Interviewer: The target is bacterial phenylalanine--tRNA ligase.

Target sequence: MTDTPRGHVHPISSLIREANRIFFDMGFTLAEGPLIESEWYNFDSLNVPKDHPARDMQDTFFIQGEEGFVLRTHTSPVQIRYMEREIKKGNPPPYRVIVPGRAFRNEATDMTHEAEFWQLEGLAIGEGYSLANLKGTLENFYSHIFKGAKVEVRFRPSFFPFVEPGVEVDARLVGESVPEKLRDKWIEMMGAGMVHPSVLENAGVDSAKYQGFAFGMGLDRLAMLKWGIDDVRLMHSGDLRFVNQF

Starting minibinder: MRYIKGKYLNDYILRKIIENMLEYMDDVEEMVKFILKAFKLSPDELEEFLKGFDSEKAREAIEYLRRIR

The two are predicted to dock like this:
Amino acid sequence: MTDTPRGHVHPISSLIREANRIFFDMGFTLAEGPLIESEWYNFDSLNVPKDHPARDMQDTFFIQGEEGFVLRTHTSPVQIRYMEREIKKGNPPPYRVIVPGRAFRNEATDMTHEAEFWQLEGLAIGEGYSLANLKGTLENFYSHIFKGAKVEVRFRPSFFPFVEPGVEVDARLVGESVPEKLRDKWIEMMGAGMVHPSVLENAGVDSAKYQGFAFGMGLDRLAMLKWGIDDVRLMHSGDLRFVNQF
Amino acid sequence: MRYIKGKYLNDYILRKIIENMLEYMDDVEEMVKFILKAFKLSPDELEEFLKGFDSEKAREAIEYLRRIR
């Protein structure tokens, strides 16, 4: 049914269920997709052509013997597939979709047990969407993930190929549900931005009429933050690097 | 590394990938050929993974594997 982990760390499956409900209440639909992706869906359609510096990263698992296929490095390809399907059906925006799921990286070590990580990415496309809408969506999400915490979100400029402008998202969280170490501090949470016009056009969406926002968070890191998990070796910097590329 | 080395993925992860392919690839014979080549599995090894799934496509894939053995 869903690609929700079974027998994988219970915090991640619980977090996915909670996040799905919160986003559903905000009008988002759950989408899923293939783990083996073409380079078109994983890179080109997301404004990462072959000559782009992000394409030279050695953390990609290329499929042996099958040119042009990879294990997906993020869940964003599902967003492209979703928009293509809706356009083909004759259903123009608005779209609101989240994509929780596995993604894969090839770390410098040979530790295969750490090859997968969990992301939640989201997309909202329509008329008149702005960074203010993104901010409000994320503030609402964090206030529910942290059980009614008082939340303030801020954006810092950043660069990701599939958004323009791109931002890093910081949150300041206050409340009893927030682990003490994190209370009332600016914490880096995720990458986000306004969807690049090229990405919309590659998916068949008229970028002159429609705009929207996208965001991507590491679920492993969010679980660490929510439940106060301090083992940085389990939540190593790789998750932050993947989030920051969105 | 240019392509996936099957031995770098543990059986749990590989099972999840195969399960996902059963959902997203329509052509069973193409799917089987892809998996055998991409992950360097023998027909017997792939059959063992497929027996763990309760789906029509998995049964069709097992039948195909038995024909080409």

All structures and binding effects here are predicted, not measured.

What does K16D+E23K+K37R do to the binder?

Designer: It is predicted to bind better and becomes the incumbent. On helix 1, K16 sits near target R102 and E23 near target E32, both like-charge pairs. Reversing the binder's charges turns each into a salt bridge. On helix 2, R37 trades a hydrogen bond to the target's G65 backbone for a salt bridge with target E66. Charge matching probably helps, though no substitution is tested alone.

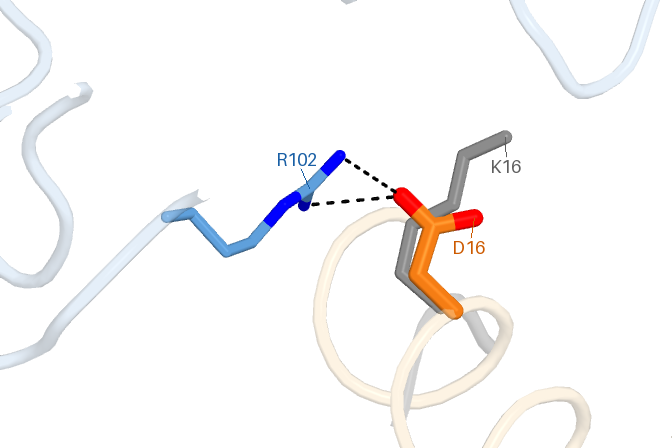
K16D beside target R102, with the old side chain gray, the new one orange and the target blue. Each close-up shows one of several predicted models, with close polar atoms joined by dashes; only those that persist from model to model count as bonds in the text.

Interviewer: How about K5Q+D11E?

Designer: Predicted affinity is essentially unchanged, so the incumbent stays. Loop residue Q5 gains a hydrogen bond to target Q64, while position 11 on helix 1 remains disengaged. The binder repositions and R2 loses its backbone hydrogen bond with target F62, perhaps cancelling the gain.

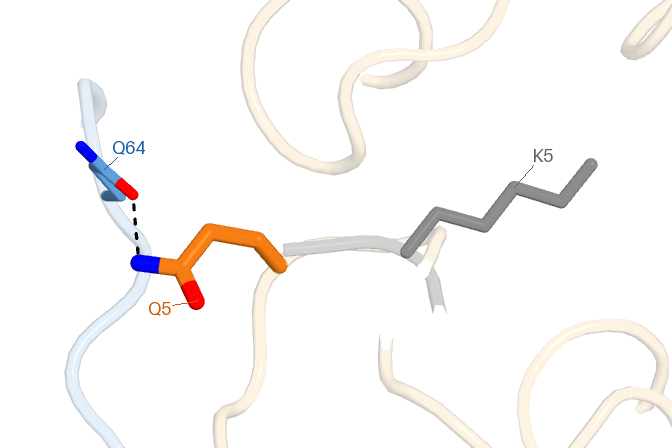
K5Q near target Q64, with the old binder overlaid on the new pose.

Interviewer: And E30K+F34I, on helix 2?

Designer: The pair is expected to enhance affinity and is carried forward. K30 forms a salt bridge with target E66, which glutamate would tend to repel. The smaller I34 keeps phenylalanine's contact with E66 but loses target I36 and I63. Binder R37 leaves E66 for target Q64, so the benefit may reflect a broader rearrangement.

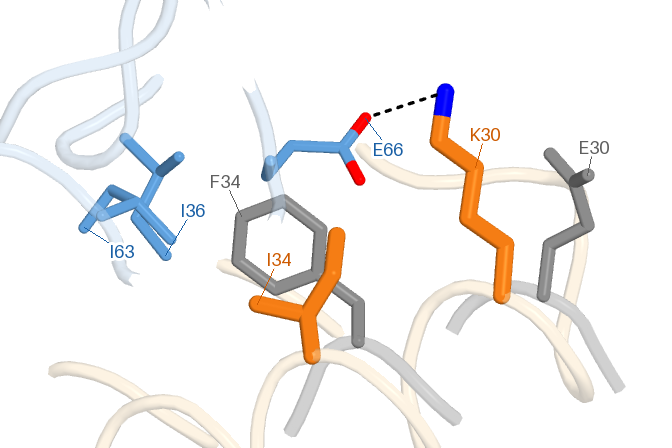
E30K+F34I with target I36, I63 and E66.

Interviewer: What happens with I17Y+K23Y, on helix 1?

Designer: This mutant is predicted to bind far worse and is dropped. It cannot be placed reliably, so I can only infer from the incumbent. Tyrosine may be too bulky where I17 meets target F104, and it cannot reproduce K23's salt bridge with target E32.

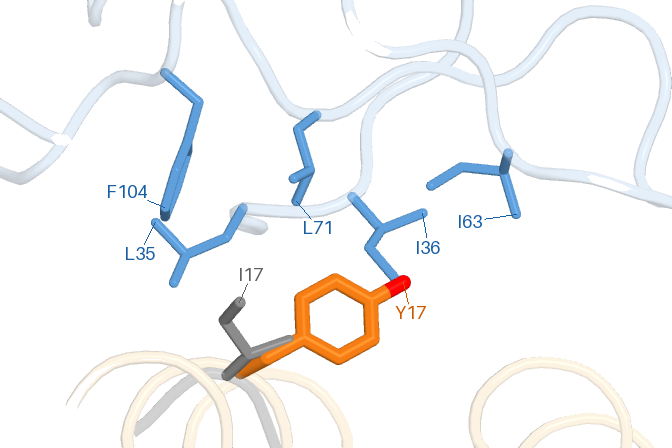
I17Y overlaid on the earlier pose, among target L35, I36, I63, L71 and F104.

Interviewer: What about R2Y+I13L?

Designer: It is expected to reduce affinity, so the incumbent stands. Y2 gives the loop a contact with target F61, but L13 on helix 1 keeps target F104 while losing E116. The binder moves, and the bridge from K30 to target E66 breaks. Leucine's different branching may fit less well.

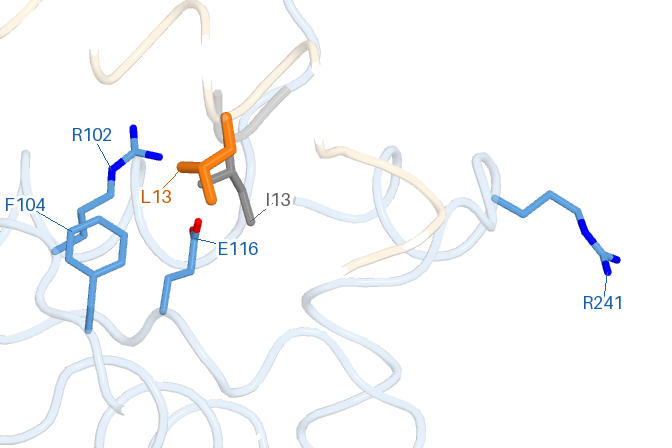
I13L with target R102, F104, E116 and R241.

Interviewer: How does D16Q+N20I fare?

Designer: Predicted binding is much worse, and neither substitution is kept. No dependable complex emerges, but both remove polar chemistry from helix 1. Glutamine lacks the charge that pairs D16 with target R102, and isoleucine's side chain cannot make N20's hydrogen bonds to the target backbone at G33 and L35.

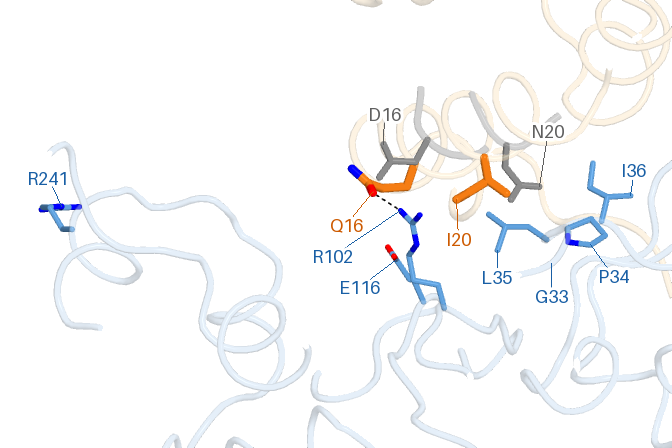
D16Q+N20I with target residues including G33, P34, L35 and R102.

Interviewer: And D16K+I17K+Y24R?

Designer: These are expected to reduce affinity sharply and are discarded. The placement is uncertain, but judging from the incumbent, K16 would again face positive target R102, and K17 would put charge against hydrophobic target F104. R24 removes the ring lying over target G33 and P34.

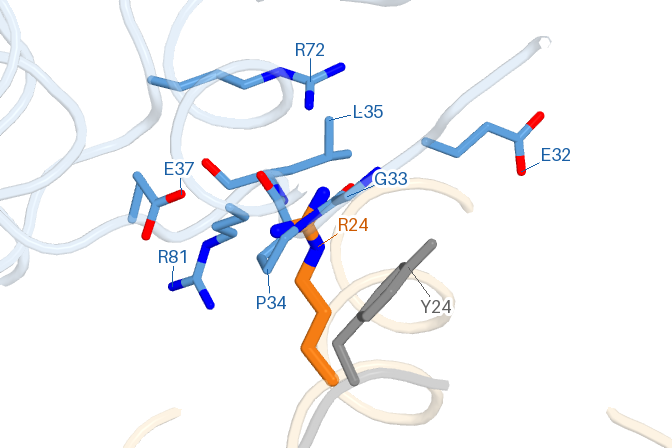
Y24R overlaid on the earlier pose, near target E32, G33, P34 and L35.

Interviewer: What does K30Y+A38T do on helix 2?

Designer: The mutant is predicted to bind worse, leaving the incumbent in place. Y30 touches and hydrogen-bonds to target E66, which may be a poor exchange for a salt bridge. T38, like alanine, only grazes target I63 and Q64. Binder F39 also loses target I36.

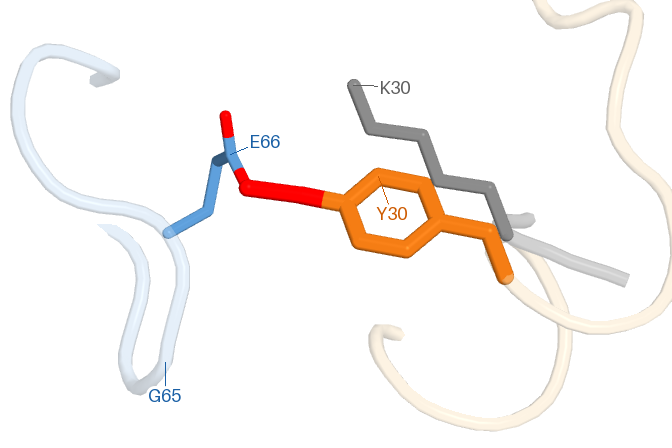
K30Y beside target G65 and E66.

Interviewer: What comes of K5Q+M21S?

Designer: It is predicted to bind better and takes over as incumbent. Where K5 has no lasting contact, Q5 lies against target F61 and hydrogen-bonds to target N106 and the F62 backbone. On helix 1, the small S21 largely gives up target I36, which binder I17 now reaches. I34 gains target E67 and F69, while K30 loses its salt bridge. K5Q brings no net gain alongside D11E, so I cannot credit it alone.

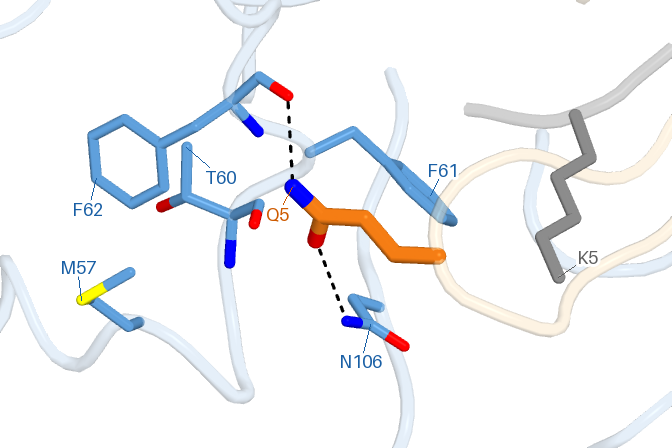
K5Q near target F61, F62 and N106, with the old binder overlaid on the new pose.

Interviewer: How about Q5N+R37K?

Designer: Expected affinity falls, so both are left behind. The shorter N5 loses all of glutamine's contacts, plausibly for lack of reach. On helix 2, R37 touches target Q64, hydrogen-bonds to its backbone and bridges to target E67. In the repositioned binder, K37 only bridges to target E66. Arginine's broad guanidinium group may be better at serving several partners.

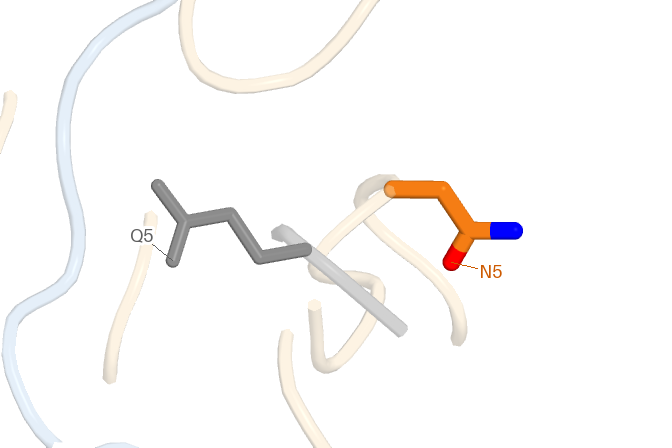
Q5N, with the old binder overlaid on the new pose.

Interviewer: And Q5F+Y8D+I13K?

Designer: This one is predicted to bind far worse and is set aside. F5 loses glutamine's hold on target F61, F62 and N106, and loop residue D8 loses a faint contact with target M111. K13 gains a salt bridge with target E114 but leaves F104 as the binder moves. The new charge pair apparently cannot repay those losses.

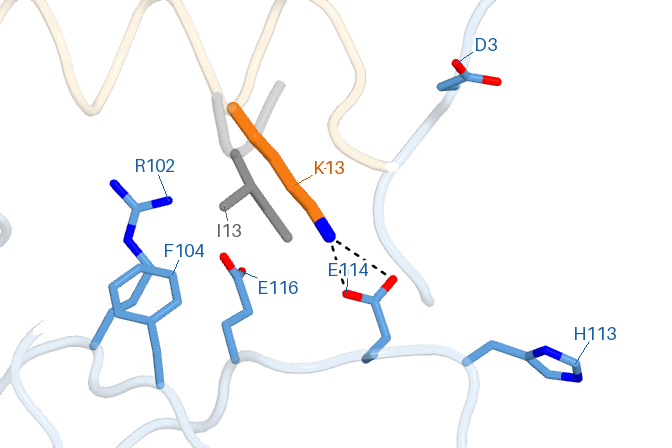
I13K with target residues including F104, E114 and E116.

Interviewer: What is the result for K7E+R37I?

Designer: A large drop in affinity is expected, and the incumbent holds. Loop residue K7 rests against target F61, N106 and E107 and hydrogen-bonds to the E107 backbone. E7 keeps none of this, possibly repelled by E107. I37 still touches target Q64, but its hydrocarbon side chain offers neither a hydrogen bond nor a salt bridge.

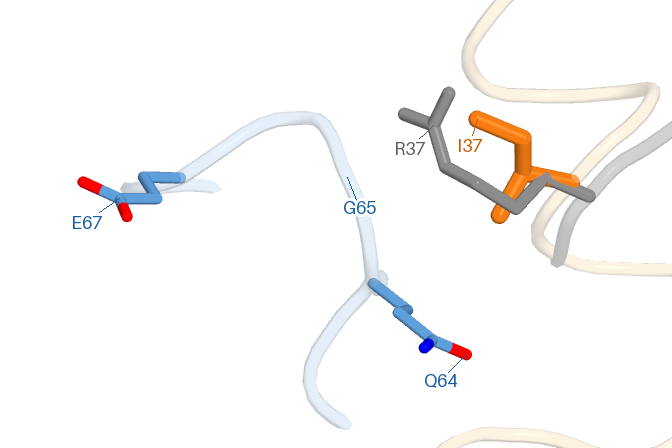
R37I beside target Q64, G65 and E67.

Interviewer: What about Y3E+F39Q?

Designer: It is predicted to bind much worse and is not adopted. E3 in the loop gains target Q64, while Q39 on helix 2 loses only glancing contacts with target I36 and L71. That hardly explains so large an effect, although the binder also resettles and K23 loses its bridge to target E32.

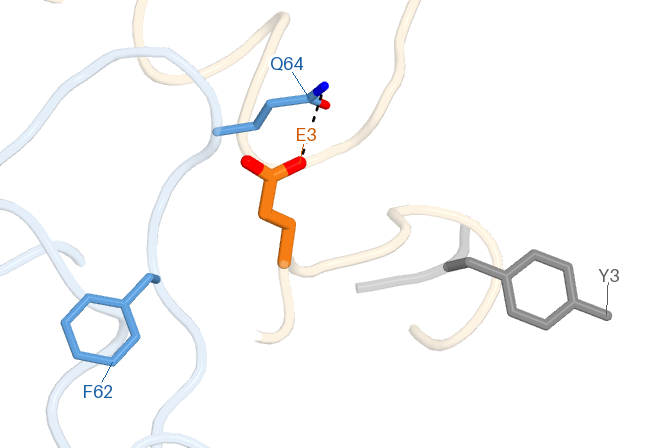
Y3E near target F62 and Q64, with the old binder overlaid on the new pose.

Interviewer: And N20D+Y24F, on helix 1?

Designer: The pair is expected to reduce affinity, so the incumbent remains. D20 keeps the hydrogen bond to the target's L35 backbone but loses the one to G33, probably because aspartate lacks asparagine's donor group. F24 still covers target G33 and P34, and adds E32 in an altered pose.

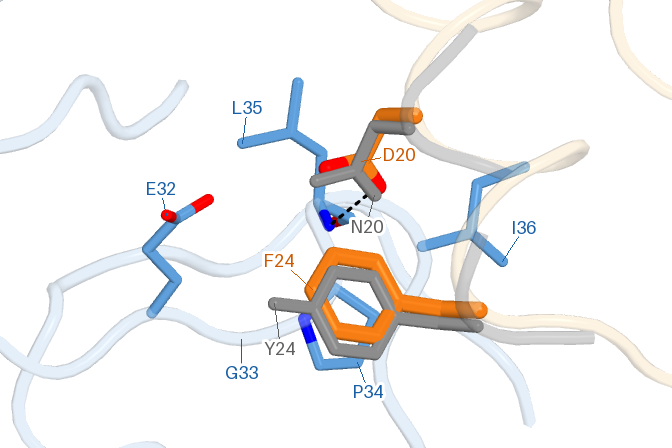
N20D+Y24F with target E32, G33, P34, L35 and I36.

Interviewer: How does M1S+N10I+R37V do?

Designer: Far worse in predicted binding, so it is dropped. Loop positions 1 and 10 have no stable partner before or after. V37 touches target Q64 but loses the backbone hydrogen bond there and the bridge to target E67. This again suggests that arginine matters, though it is never replaced alone.

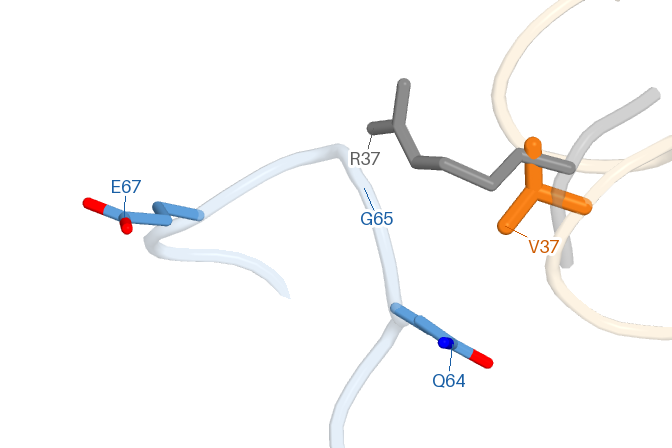
R37V beside target Q64, G65 and E67.

Interviewer: What happens with R2Y+N10P?

Designer: The mutant is predicted to bind better and becomes the incumbent. Contacts do not explain it, since neither loop position consistently engages the target before or after. Proline might stiffen the approach to helix 1, but that is conjecture.

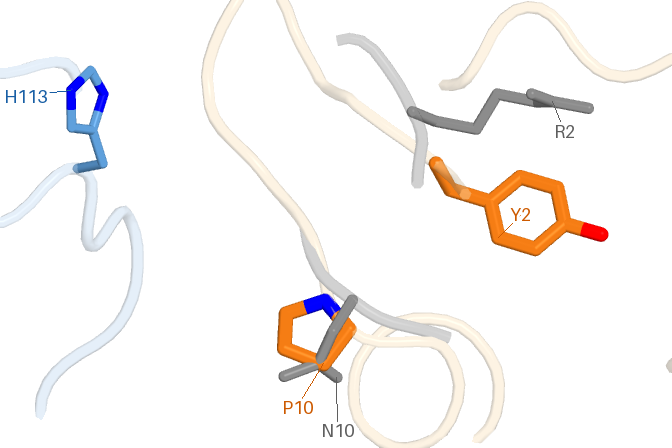
R2Y+N10P with target H113.

Interviewer: And Y24S+M25I+I34N?

Designer: These are expected to reduce affinity greatly, and none is kept. S24 retains target P34 but loses G33, and loop residue I25 loses light contacts with target I36 and F69. Binder I34 nestles among target I36, I63, E67 and F69, whereas polar N34 reaches only I36. Lost nonpolar packing on both helices is a likely cause.

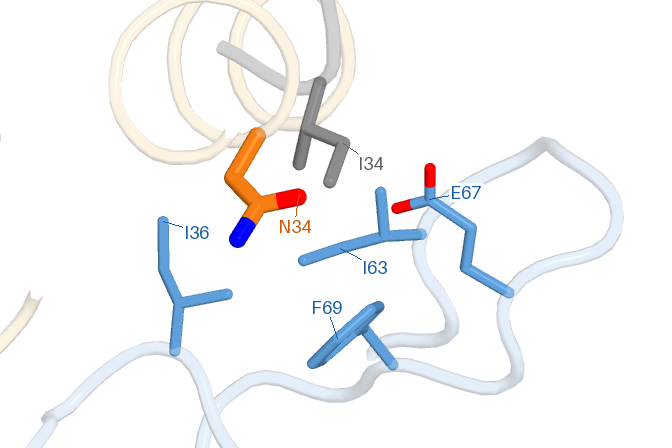
I34N among target I36, I63, E67 and F69.

Interviewer: What about I13L+I34L?

Designer: It is predicted to bind worse, so the incumbent stays. L13 keeps both target F104 and E116 this time, while L34 holds target I63 and F69 but loses I36 and E67. Shape seems to matter even between isomers, though either substitution could be responsible.

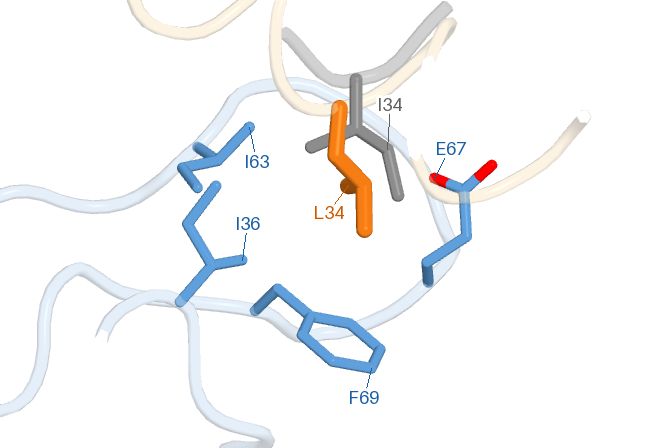
I34L among target I36, I63, E67 and F69.

Interviewer: Which design is best overall?

Designer: The one carrying R2Y+K5Q+N10P+K16D+M21S+E23K+E30K+F34I+K37R. It is predicted to bind far better than the start, with a confidently modelled interface.

Its sequence is: MYYIQGKYLPDYILRDIIENSLKYMDDVEKMVKIILRAFKLSPDELEEFLKGFDSEKAREAIEYLRRIR

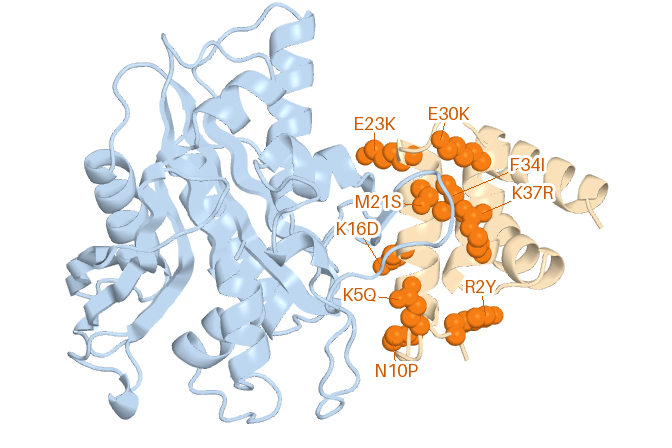
The whole final complex, with the target pale blue, the binder pale orange and side chains that differ from the start as orange spheres.

Interviewer: So what does this target want from a binder?

Designer: On helix 1, the predictions favor complementary charges: acidic D16 opposite target R102 and basic K23 opposite target E32. They also favor hydrophobic I13 and I17 against target F104, an amide at 20 for the target's G33 and L35 backbone, and an aromatic ring at 24 over target G33 and P34.

On helix 2, they favor isoleucine at 34 among target I36, I63 and F69, lysine at 30 near acidic target E66 and E67, and arginine at 37 for target Q64 and E67. In the opening loop, I4, Q5 and K7 gather around target F61, with Q5 and K7 adding hydrogen bonds nearby.

The predictions disfavor facing like charges, polar or charged side chains at 13, 17 and 34, and nonpolar replacements for Q5, N20 or R37. Even mutants with only conservative swaps can lose predicted affinity. Because every mutant combines substitutions, each preference for a single position remains an inference.